# Shaping an antibody around an acidic loop

A glutamate in a surface loop of the target, touched by both antibody chains, is the most distinctive residue of this site. The target is outer arm dynein light chain 1 from Trifolieae, possibly a single domain of it. All structures and binding effects described here are computed predictions, not laboratory measurements.

Target sequence: MSNIIGDLREKAKVRVTGTVTGGTDGSSRVQWYKSYLSTLDENNLAALSTSTAVAKAFRIPPGAIGCYIVAKFTPMSPDGRSGEPTFVISDRTIECREG

Starting antibody Fv: VH: QVQLPESGPRLVKPSETLSLTCSVSGESISSSDYFWTWIRQHPGKGLEWIGNIYYNGYTQYSPSLKTRLTISIDTSKNQFYLRLNSATAADTAVYYCARGDKDRKGGLSAYTGMAVWGQGTTVTVSS VL: DIVMTQSPLSLPVTPGEPASISCRSSQSLLSEFGHNFLDWYLQKPGQSPQLLIYLASNRASGVPDRFSGSGSGTYFTLKISRVEAEDVGVYYCMQSLQSPYTFGQGTKVEIK

Predicted complex (target, then binder):
């Protein structure tokens, strides 16, 4: 069971799960990164996206091949306040589409 | 108690390859809690970062050295290595290996300071 | 490359007195996640460097509490509340926010 749903392949679309969001998609934001390490280390993250709405699926670019992908989820309350971000990492590295 | 002795030839001829070994004792080099680093200090000068290697073989290299530089890891021997091709007199320095630690904060860690250092080994590049 | 500039480069002190060293970076060392990637090291005469402070303000294990670090962004300070004879050596700041990691020029602290 993964906190990121979708194929872990280049050009495939992925999202964070409802477990990560707690079911509150509203105005909350997500930003995607890659990592050359299997662990969550801020000094080894490289952004793959800007901050977007949670409902918008992320299309994995070719530059993520061989890397783990990481989602930063920033909850936004109904009154517009942001909460502490949550980070989740993929179970495996991104594969080529034609493997 | 962790120790990081450096070893290798003390004299290297110009154009030859500078090769050093850092032998890690007292803990496993394959732990994701650490990164492994080479640093050098030219005679009478400050410290210069050479590069890092991680448990999975991922490396980060100083751009000024990158074209000549290889850092590698052998988890079965609990060692990591420095190889610097085409040595010149400008490579004369004391070479240190060091261990960098991970600090954990919430769900996101950070690799931070180099808490453990070897004793250093002097390498002279001269005819 | 992030340039690290230390001041002063030479610092004579009398034992028991305070000492302060500054470090300025050409770019902010504050990550988007809220950490300042700035370390302080001491290299005593004839020895390998030793870590004093990491992430701007955290003392490394075994470092006496007379050493403290502060600052954020582009300006950082190492303070020694009461210098002891064993504190002589060259102090370096280092940034590890982005590759290549870079050191300041060093500050030589001498007792007299």
């Amino acid at each position: 069971m993964s906190n990121i749903i979708g194929d872990l392949r280049e050009k495939a679309k992925v999202r964070v799960t409802g477990t990560v969001t707690g079911g509150t998609d509203g105005s909350s934001r997500v930003q995607w990164y890659k990592s050359y390490l299997s662990t969550l280390d801020e000094n080894n993250l490289a952004a793959l996206s800007t901050s977007t709405a949670v409902a918008k699926a992320f299309r994995i670019p070719p530059g993520a091949i061989g890397c783990y992908i990481v989602a930063k989820f920033t909850p936004m309350s109904p009154d517009g306040r942001s909460g502490e971000p949550t980070f989740v990492i993929s179970d495996r590295t991104i594969e080529c589409r034609e493997g | 108690q962790v120790q990081l002795p450096e070893s290798g030839p003390r004299l290297v001829k110009p154009s030859e390859t500078l090769s050093l070994t850092c032998s890690v004792s007292g803990e496993s080099i394959s732990s994701s809690d650490y990164f492994w680093t080479w640093i050098r200090q030219h005679p009478g000068k400050g410290l210069e970062w050479i590069g890092n290697i991680y448990y999975n073989g991922y490396t980060q290299y100083s751009p000024s050295l990158k074209t000549r530089l290889t850092i590698s890891i052998d988890t079965s021997k609990n060692q990591f290595y420095l190889r610097l091709n085409s040595a010149t007199a400008a490579d004369t320095a004391v070479y240190y290996c060091a261990r960098g630690d991970k600090d954990r904060k919430g769900g996101l860690s950070a690799y931070t300071g180099m808490a453990v250092w070897g004793q250093g080994t002097t390498v002279t590049v001269s005819s | 490359d992030i340039v690290m500039t230390q001041s002063p480069l030479s610092l004579p002190v009398t034992p028991g007195e305070p000492a302060s060293i500054s470090c300025r970076s050409s770019q902010s060392l504050l990550s988007e996640f809220g950490h300042n990637f700035l370390d302080w090291y001491l290299q005593k005469p004839g020895q390998s460097p030793q870590l004093l402070i990491y992430l701007a303000s955290n003392r490394a294990s075994g470092v006496p509490d007379r050493f403290s670090g502060s600052g954020s962004g582009t300006y950082f300070t190492l303070k020694i509340s009461r210098v002891e004879a064993e504190d002589v050596g060259v102090y370096y700041c280092m940034q590890s926010l982005q590759s290549p990691y870079t050191f300041g020029q060093g500050t030589k602290v001498e007792i007299k």

Numbering is sequential along each chain. Binder residues carry VH or VL, and unprefixed residues belong to the target.

The glutamate is E42, in the loop from Y36 to L45. CDR-H2 meets the start of this loop, while CDR-H3 and CDR-L1 surround E42 and reach the strand residue F87. Each mutant is built on and compared with the working design, the best so far.

## 1. VL S31D + VL F33S + VL Y101R

These substitutions greatly reduce predicted affinity. In CDR-L1, VL S31 hydrogen-bonds to E42, and VL F33 rests against Y33, E42, L45 and F87. VL Y101 in CDR-L3 only grazes N43. The mutant cannot be placed reliably, but charge repulsion at E42 and loss of the VL F33 ring are plausible causes.

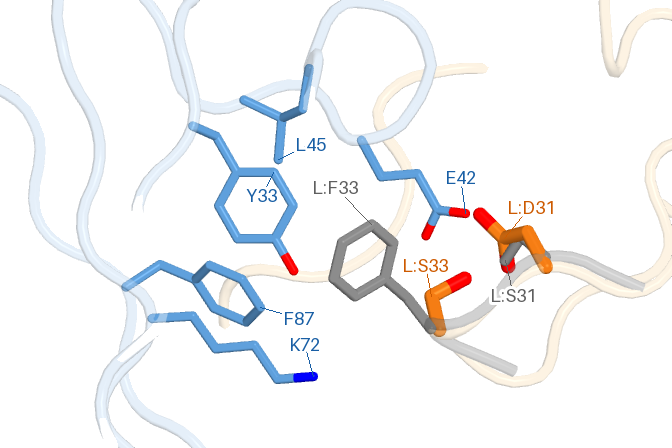
VL F33S and VL S31D are overlaid on the earlier pose near Y33, E42, L45 and F87, with old side chains gray, new ones orange and target residues blue. Dashes in these pictures mark polar contacts in a single prediction; the text counts only contacts that most of the models share.

## 2. VH Y111Q

VH Y111Q is predicted to make a better binder, and is carried forward. This CDR-H3 position gives up packing against L37 and D41, keeps its backbone hydrogen bond to N43 and now lies against that residue. New hydrogen bonds join VH Y54 and VH Q60 to N44, and the VL S96 backbone to N43. A slimmer, polar side chain may let these asparagines settle against the antibody.

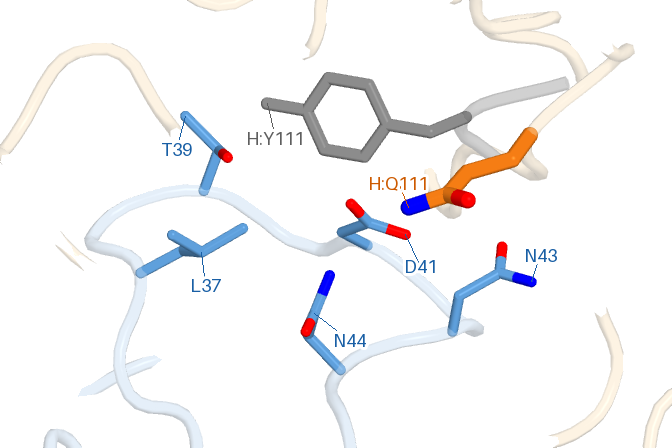
VH Y111Q is shown with target L37, D41, N43 and N44.

## 3. VH N56D + VH G100Q + VH Q111L

This combination is predicted to reduce affinity sharply. VH L111 contacts L37 instead of N43. In CDR-H2, VH D56 bonds to Y36 itself rather than its backbone, while VH position 100 still makes no lasting contact. Losing the hold on N43 may matter, but the whole pose shifts, obscuring individual effects.

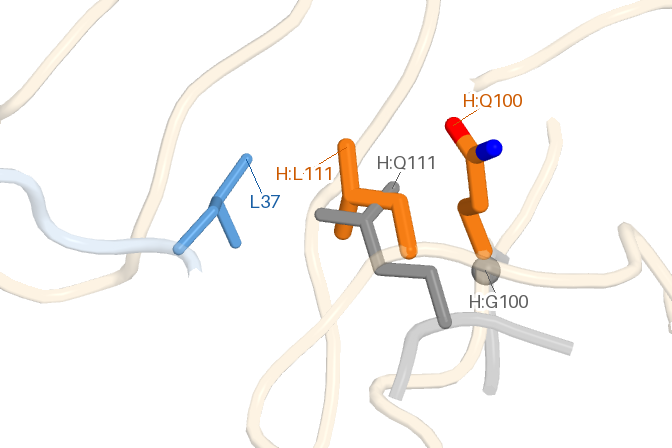
VH Q111L and VH G100Q appear with target L37, the old binder overlaid on the new pose.

## 4. VL F37E

Modelled affinity falls steeply following VL F37E. The original CDR-L1 ring lies against E42 and N43, and the mutant yields no dependable complex. The likely reason is that a carboxylate here repels E42.

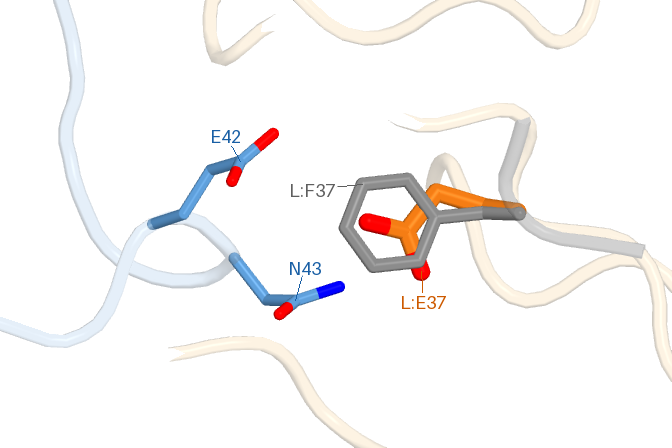
VL F37E is overlaid on the earlier pose beside target E42 and N43.

## 5. VH G107R + VH A110V + VL F37N

This mutant improves predicted binding, and all three substitutions join the working design. Two CDR-H3 positions that scarcely reached the target now engage it: VH R107 lies along L40 and hydrogen-bonds to the F87 backbone, and VH V110 presses against E42. VL N37 trades ring packing for a hydrogen bond to N43. Elsewhere, VH Y55 gains a bond to the T39 backbone, and VH Q111 to D41.

Credit cannot be divided, but VL position 37 evidently can do without a ring, which supports charge as the problem in mutant 4.

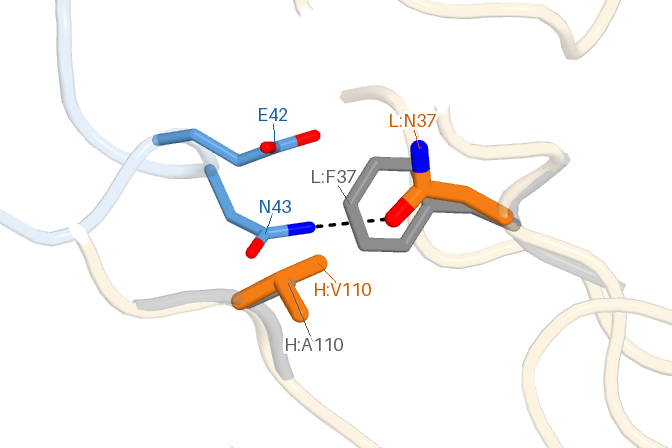
VL F37N and VH A110V are shown with target E42 and N43.

## 6. VL H35R

The VL H35R substitution is about neutral for predicted affinity, and is set aside. In CDR-L1, arginine replaces histidine's hydrogen bond to E42 with a salt bridge. However, VL S31 loses its bond to E42, VL E32 its salt bridge to K72, and VH Y54 its packing against N44. Gains and losses appear to cancel.

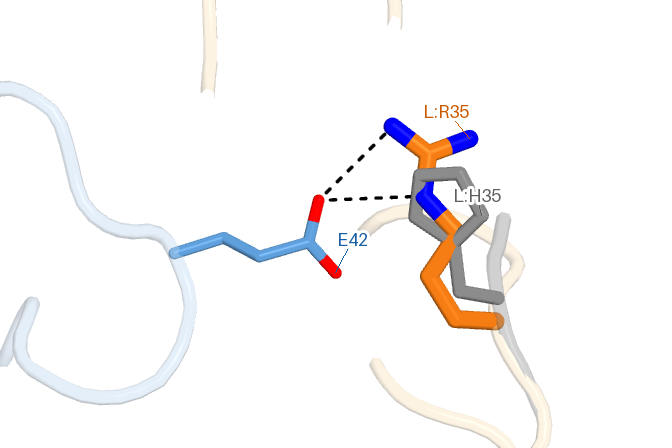
VL H35R is shown with target E42.

## 7. VH Y58W + VH L108E + VL H35Y

These changes are predicted to leave a much poorer binder. VH W58 in CDR-H2 adds contact with N44, but VL Y35 hardly reaches E42. In CDR-H3, VH L108 nestles among L40, E42 and F87, whereas glutamate keeps only L40, and neighbouring VH S109 loses its bond to the L40 backbone. Putting an acid in this partly hydrophobic spot beside E42 is probably costly.

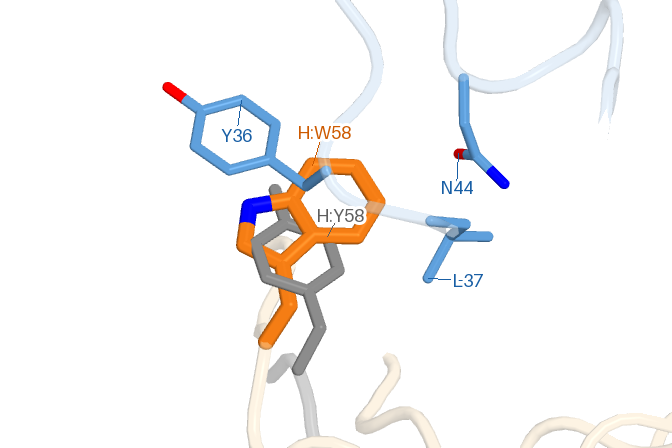
VH Y58W is shown with target Y36, L37 and N44.

## 8. VH Y34H + VH Y55L + VL H35R

This combination is predicted roughly to preserve affinity, so the working design stands. VH position 34 in CDR-H1 has no steady contact either way, and VL R35 repeats the trade seen in mutant 6. Leucine at VH position 55 in CDR-H2 drops tyrosine's hydrogen bonds to S38 and T39, suggesting that they contribute little.

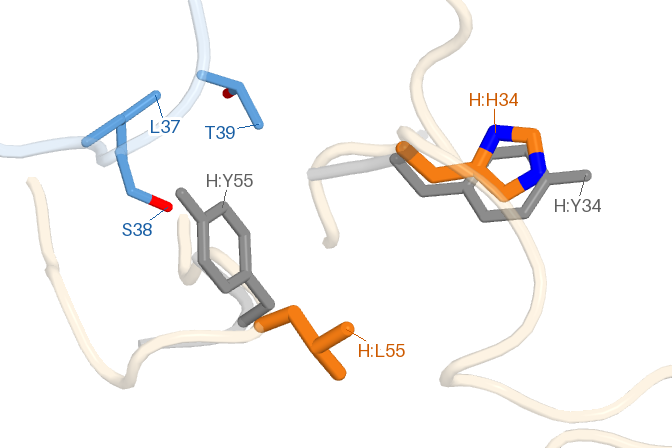
VH Y55L and VH Y34H are shown with target L37, S38 and T39.

## 9. VH Y58W + VL E32D + VL S96Y

Computed affinity decreases following these substitutions. The shorter VL D32 loses glutamate's hold on Y33 and K72, and VL Y96 in CDR-L3 loses the backbone bond to N43. VH W58 again touches N44, while VH Y54 and VH Q60 stop hydrogen-bonding to it. Extra bulk seems a poor exchange for these polar contacts.

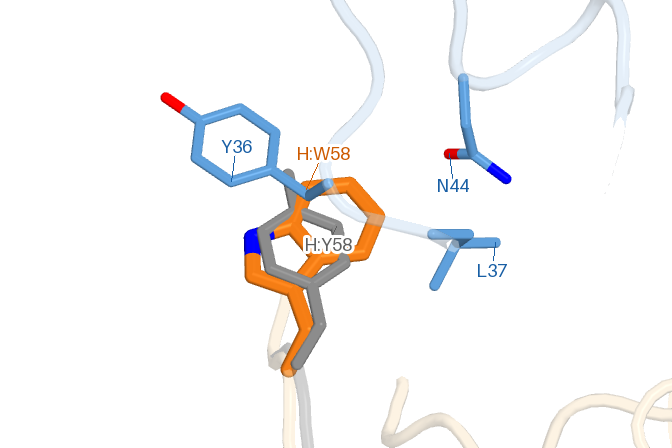
VH Y58W is shown beside target Y36, L37 and N44.

## 10. VH S31T + VH L108V + VH V110A

The expected effect of this mutant is weaker binding. VH position 31 in CDR-H1 remains without steady contact. VH V108 keeps leucine's partners and adds D41, and VH A110 still meets E42, so the substituted residues' contacts do not explain the decline. Smaller side chains may shift CDR-H3, since VH R107 loses its L40 packing and its bond to the F87 backbone.

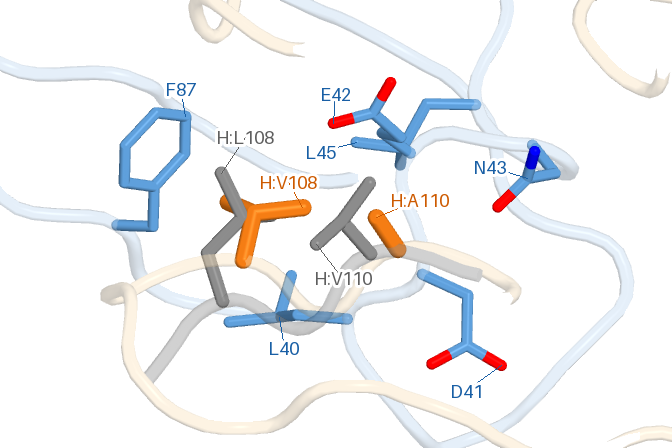
VH L108V and VH V110A are shown with target L40, D41, E42 and F87.

## 11. VH N56W + VH Y58L + VL F33N

These substitutions severely reduce predicted affinity. They replace VH N56, which bonds to the Y36 backbone, VH Y58, which covers Y36 and L37, and the well-packed VL F33. No trustworthy pose emerges. As in mutant 1, loss of the VL F33 ring is a suspect, though neither mutant isolates it.

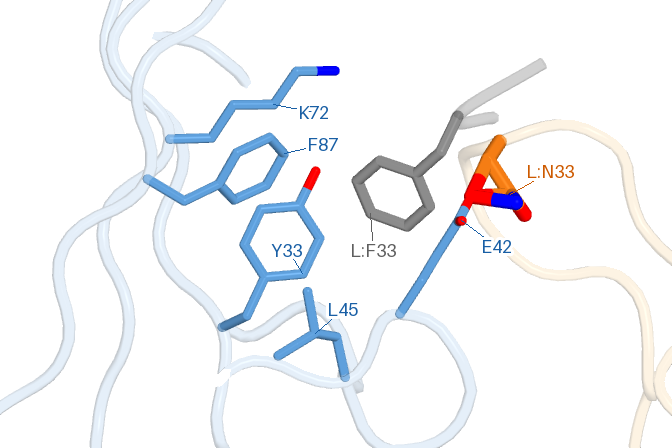
VL F33N is overlaid on the earlier pose near target Y33, E42, L45 and F87.

## 12. VH S32T + VH Y55M + VL S31N

These changes are predicted to leave binding essentially unchanged, and are not kept. VH T32 in CDR-H1 rests against T39, which serine only brushed, and VL N31 preserves the hydrogen bond to E42. VH M55 forfeits the bonds to S38 and T39, again with no evident net cost.

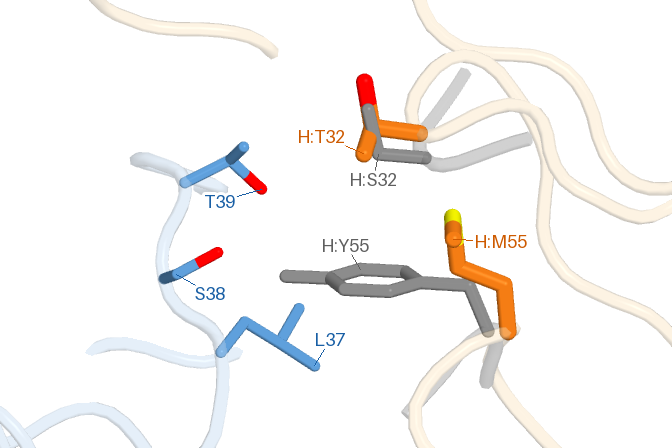
VH Y55M and VH S32T are shown with target L37, S38 and T39.

## 13. VH Y55L

VH Y55L alone is predicted to preserve affinity, and the working design keeps tyrosine. The bonds to S38 and T39 disappear, as does VH Y54 packing against N44. Hydrogen bonds can be worth little when water satisfies the same groups, which may be the case here.

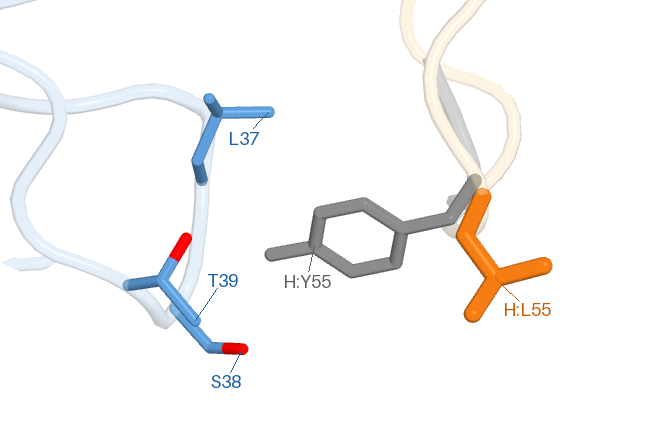
VH Y55L is shown with target L37, S38 and T39.

## 14. VH R107M + VL S31K + VL H35F

Modelled affinity drops following these substitutions. VH M107 lacks arginine's side-chain hydrogen-bond donors and only skims L40 and F87. VL F35 likewise cannot bond to E42. VL K31 reaches the E42 backbone but forms no salt bridge, so its charge apparently fails to compensate.

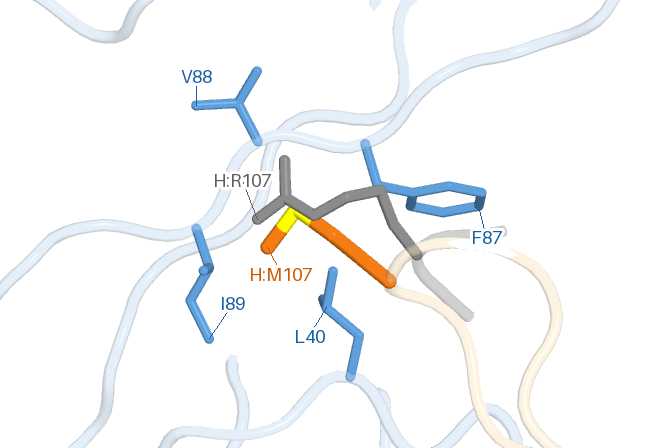
VH R107M is shown with target L40, F87, V88 and I89.

## 15. VH S32M + VH D103E + VL H35R

This mutant strengthens predicted binding and becomes the working design. VH M32 settles against T39, VL R35 forms its salt bridge with E42, and VH R107 gains packing against F87. VH position 103 in CDR-H3 has no lasting contact before or after. Since VL H35R alone is neutral, methionine's longer hydrophobic side chain may tip the balance, but its effect is not isolated.

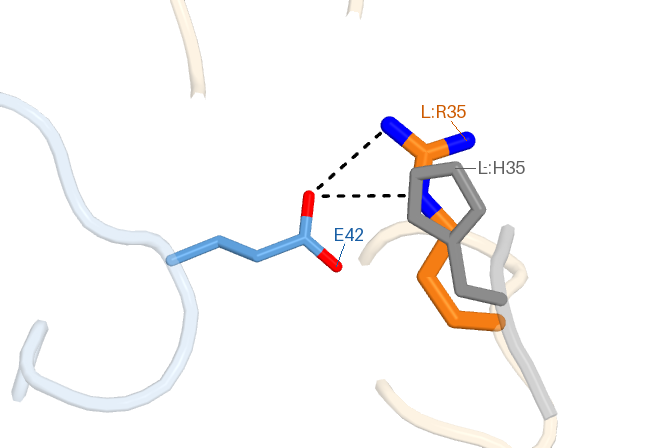
VL H35R is shown beside target E42.

## What the target wants

Mutant 15 is the best design overall, predicted to bind far better than the start, with a confidently modelled interface. It carries VH S32M + D103E + G107R + A110V + Y111Q and VL H35R + F37N.

Final sequence: VH: QVQLPESGPRLVKPSETLSLTCSVSGESISSMDYFWTWIRQHPGKGLEWIGNIYYNGYTQYSPSLKTRLTISIDTSKNQFYLRLNSATAADTAVYYCARGDKERKGRLSVQTGMAVWGQGTTVTVSS VL: DIVMTQSPLSLPVTPGEPASISCRSSQSLLSEFGRNNLDWYLQKPGQSPQLLIYLASNRASGVPDRFSGSGSGTYFTLKISRVEAEDVGVYYCMQSLQSPYTFGQGTKVEIK

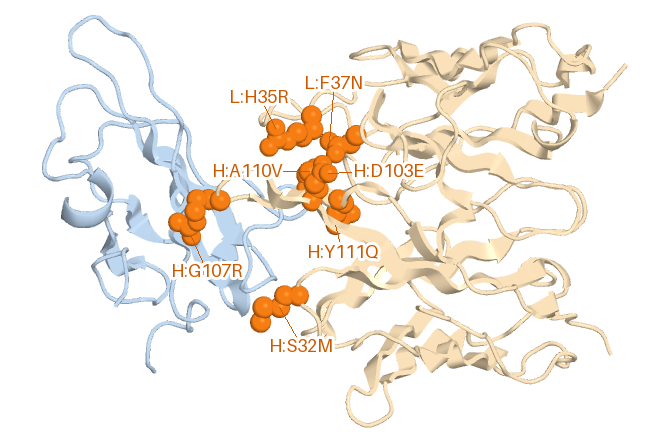
The final complex shows the target in pale blue, the binder in pale orange and side chains changed from the start as orange spheres.

The predictions favor enclosing E42 with hydrophobic side chains at VH L108, VH V110 and VL F33, and giving it a hydrogen-bond donor, histidine or arginine, at VL position 35. Alongside, VH K102 pairs with D41, VH S109 bonds to the loop's backbone, VH R107 reaches F87, and VL E32 holds Y33.

Around N43 and N44, they favor polar partners: VH Q111, the only gain traced to a single substitution, together with VL N37, VH Y54 and VH Q60. Near T39, methionine appears to suit VH position 32, while VH position 55 tolerates losing its hydrogen bonds.

The predictions disfavor new acids beside E42, most clearly at VL position 37. On the weaker evidence of combined substitutions, they also discourage removing the VL F33 ring, shrinking VH L108 and VH V110, placing tryptophan at VH position 58, or putting phenylalanine or tyrosine at VL position 35.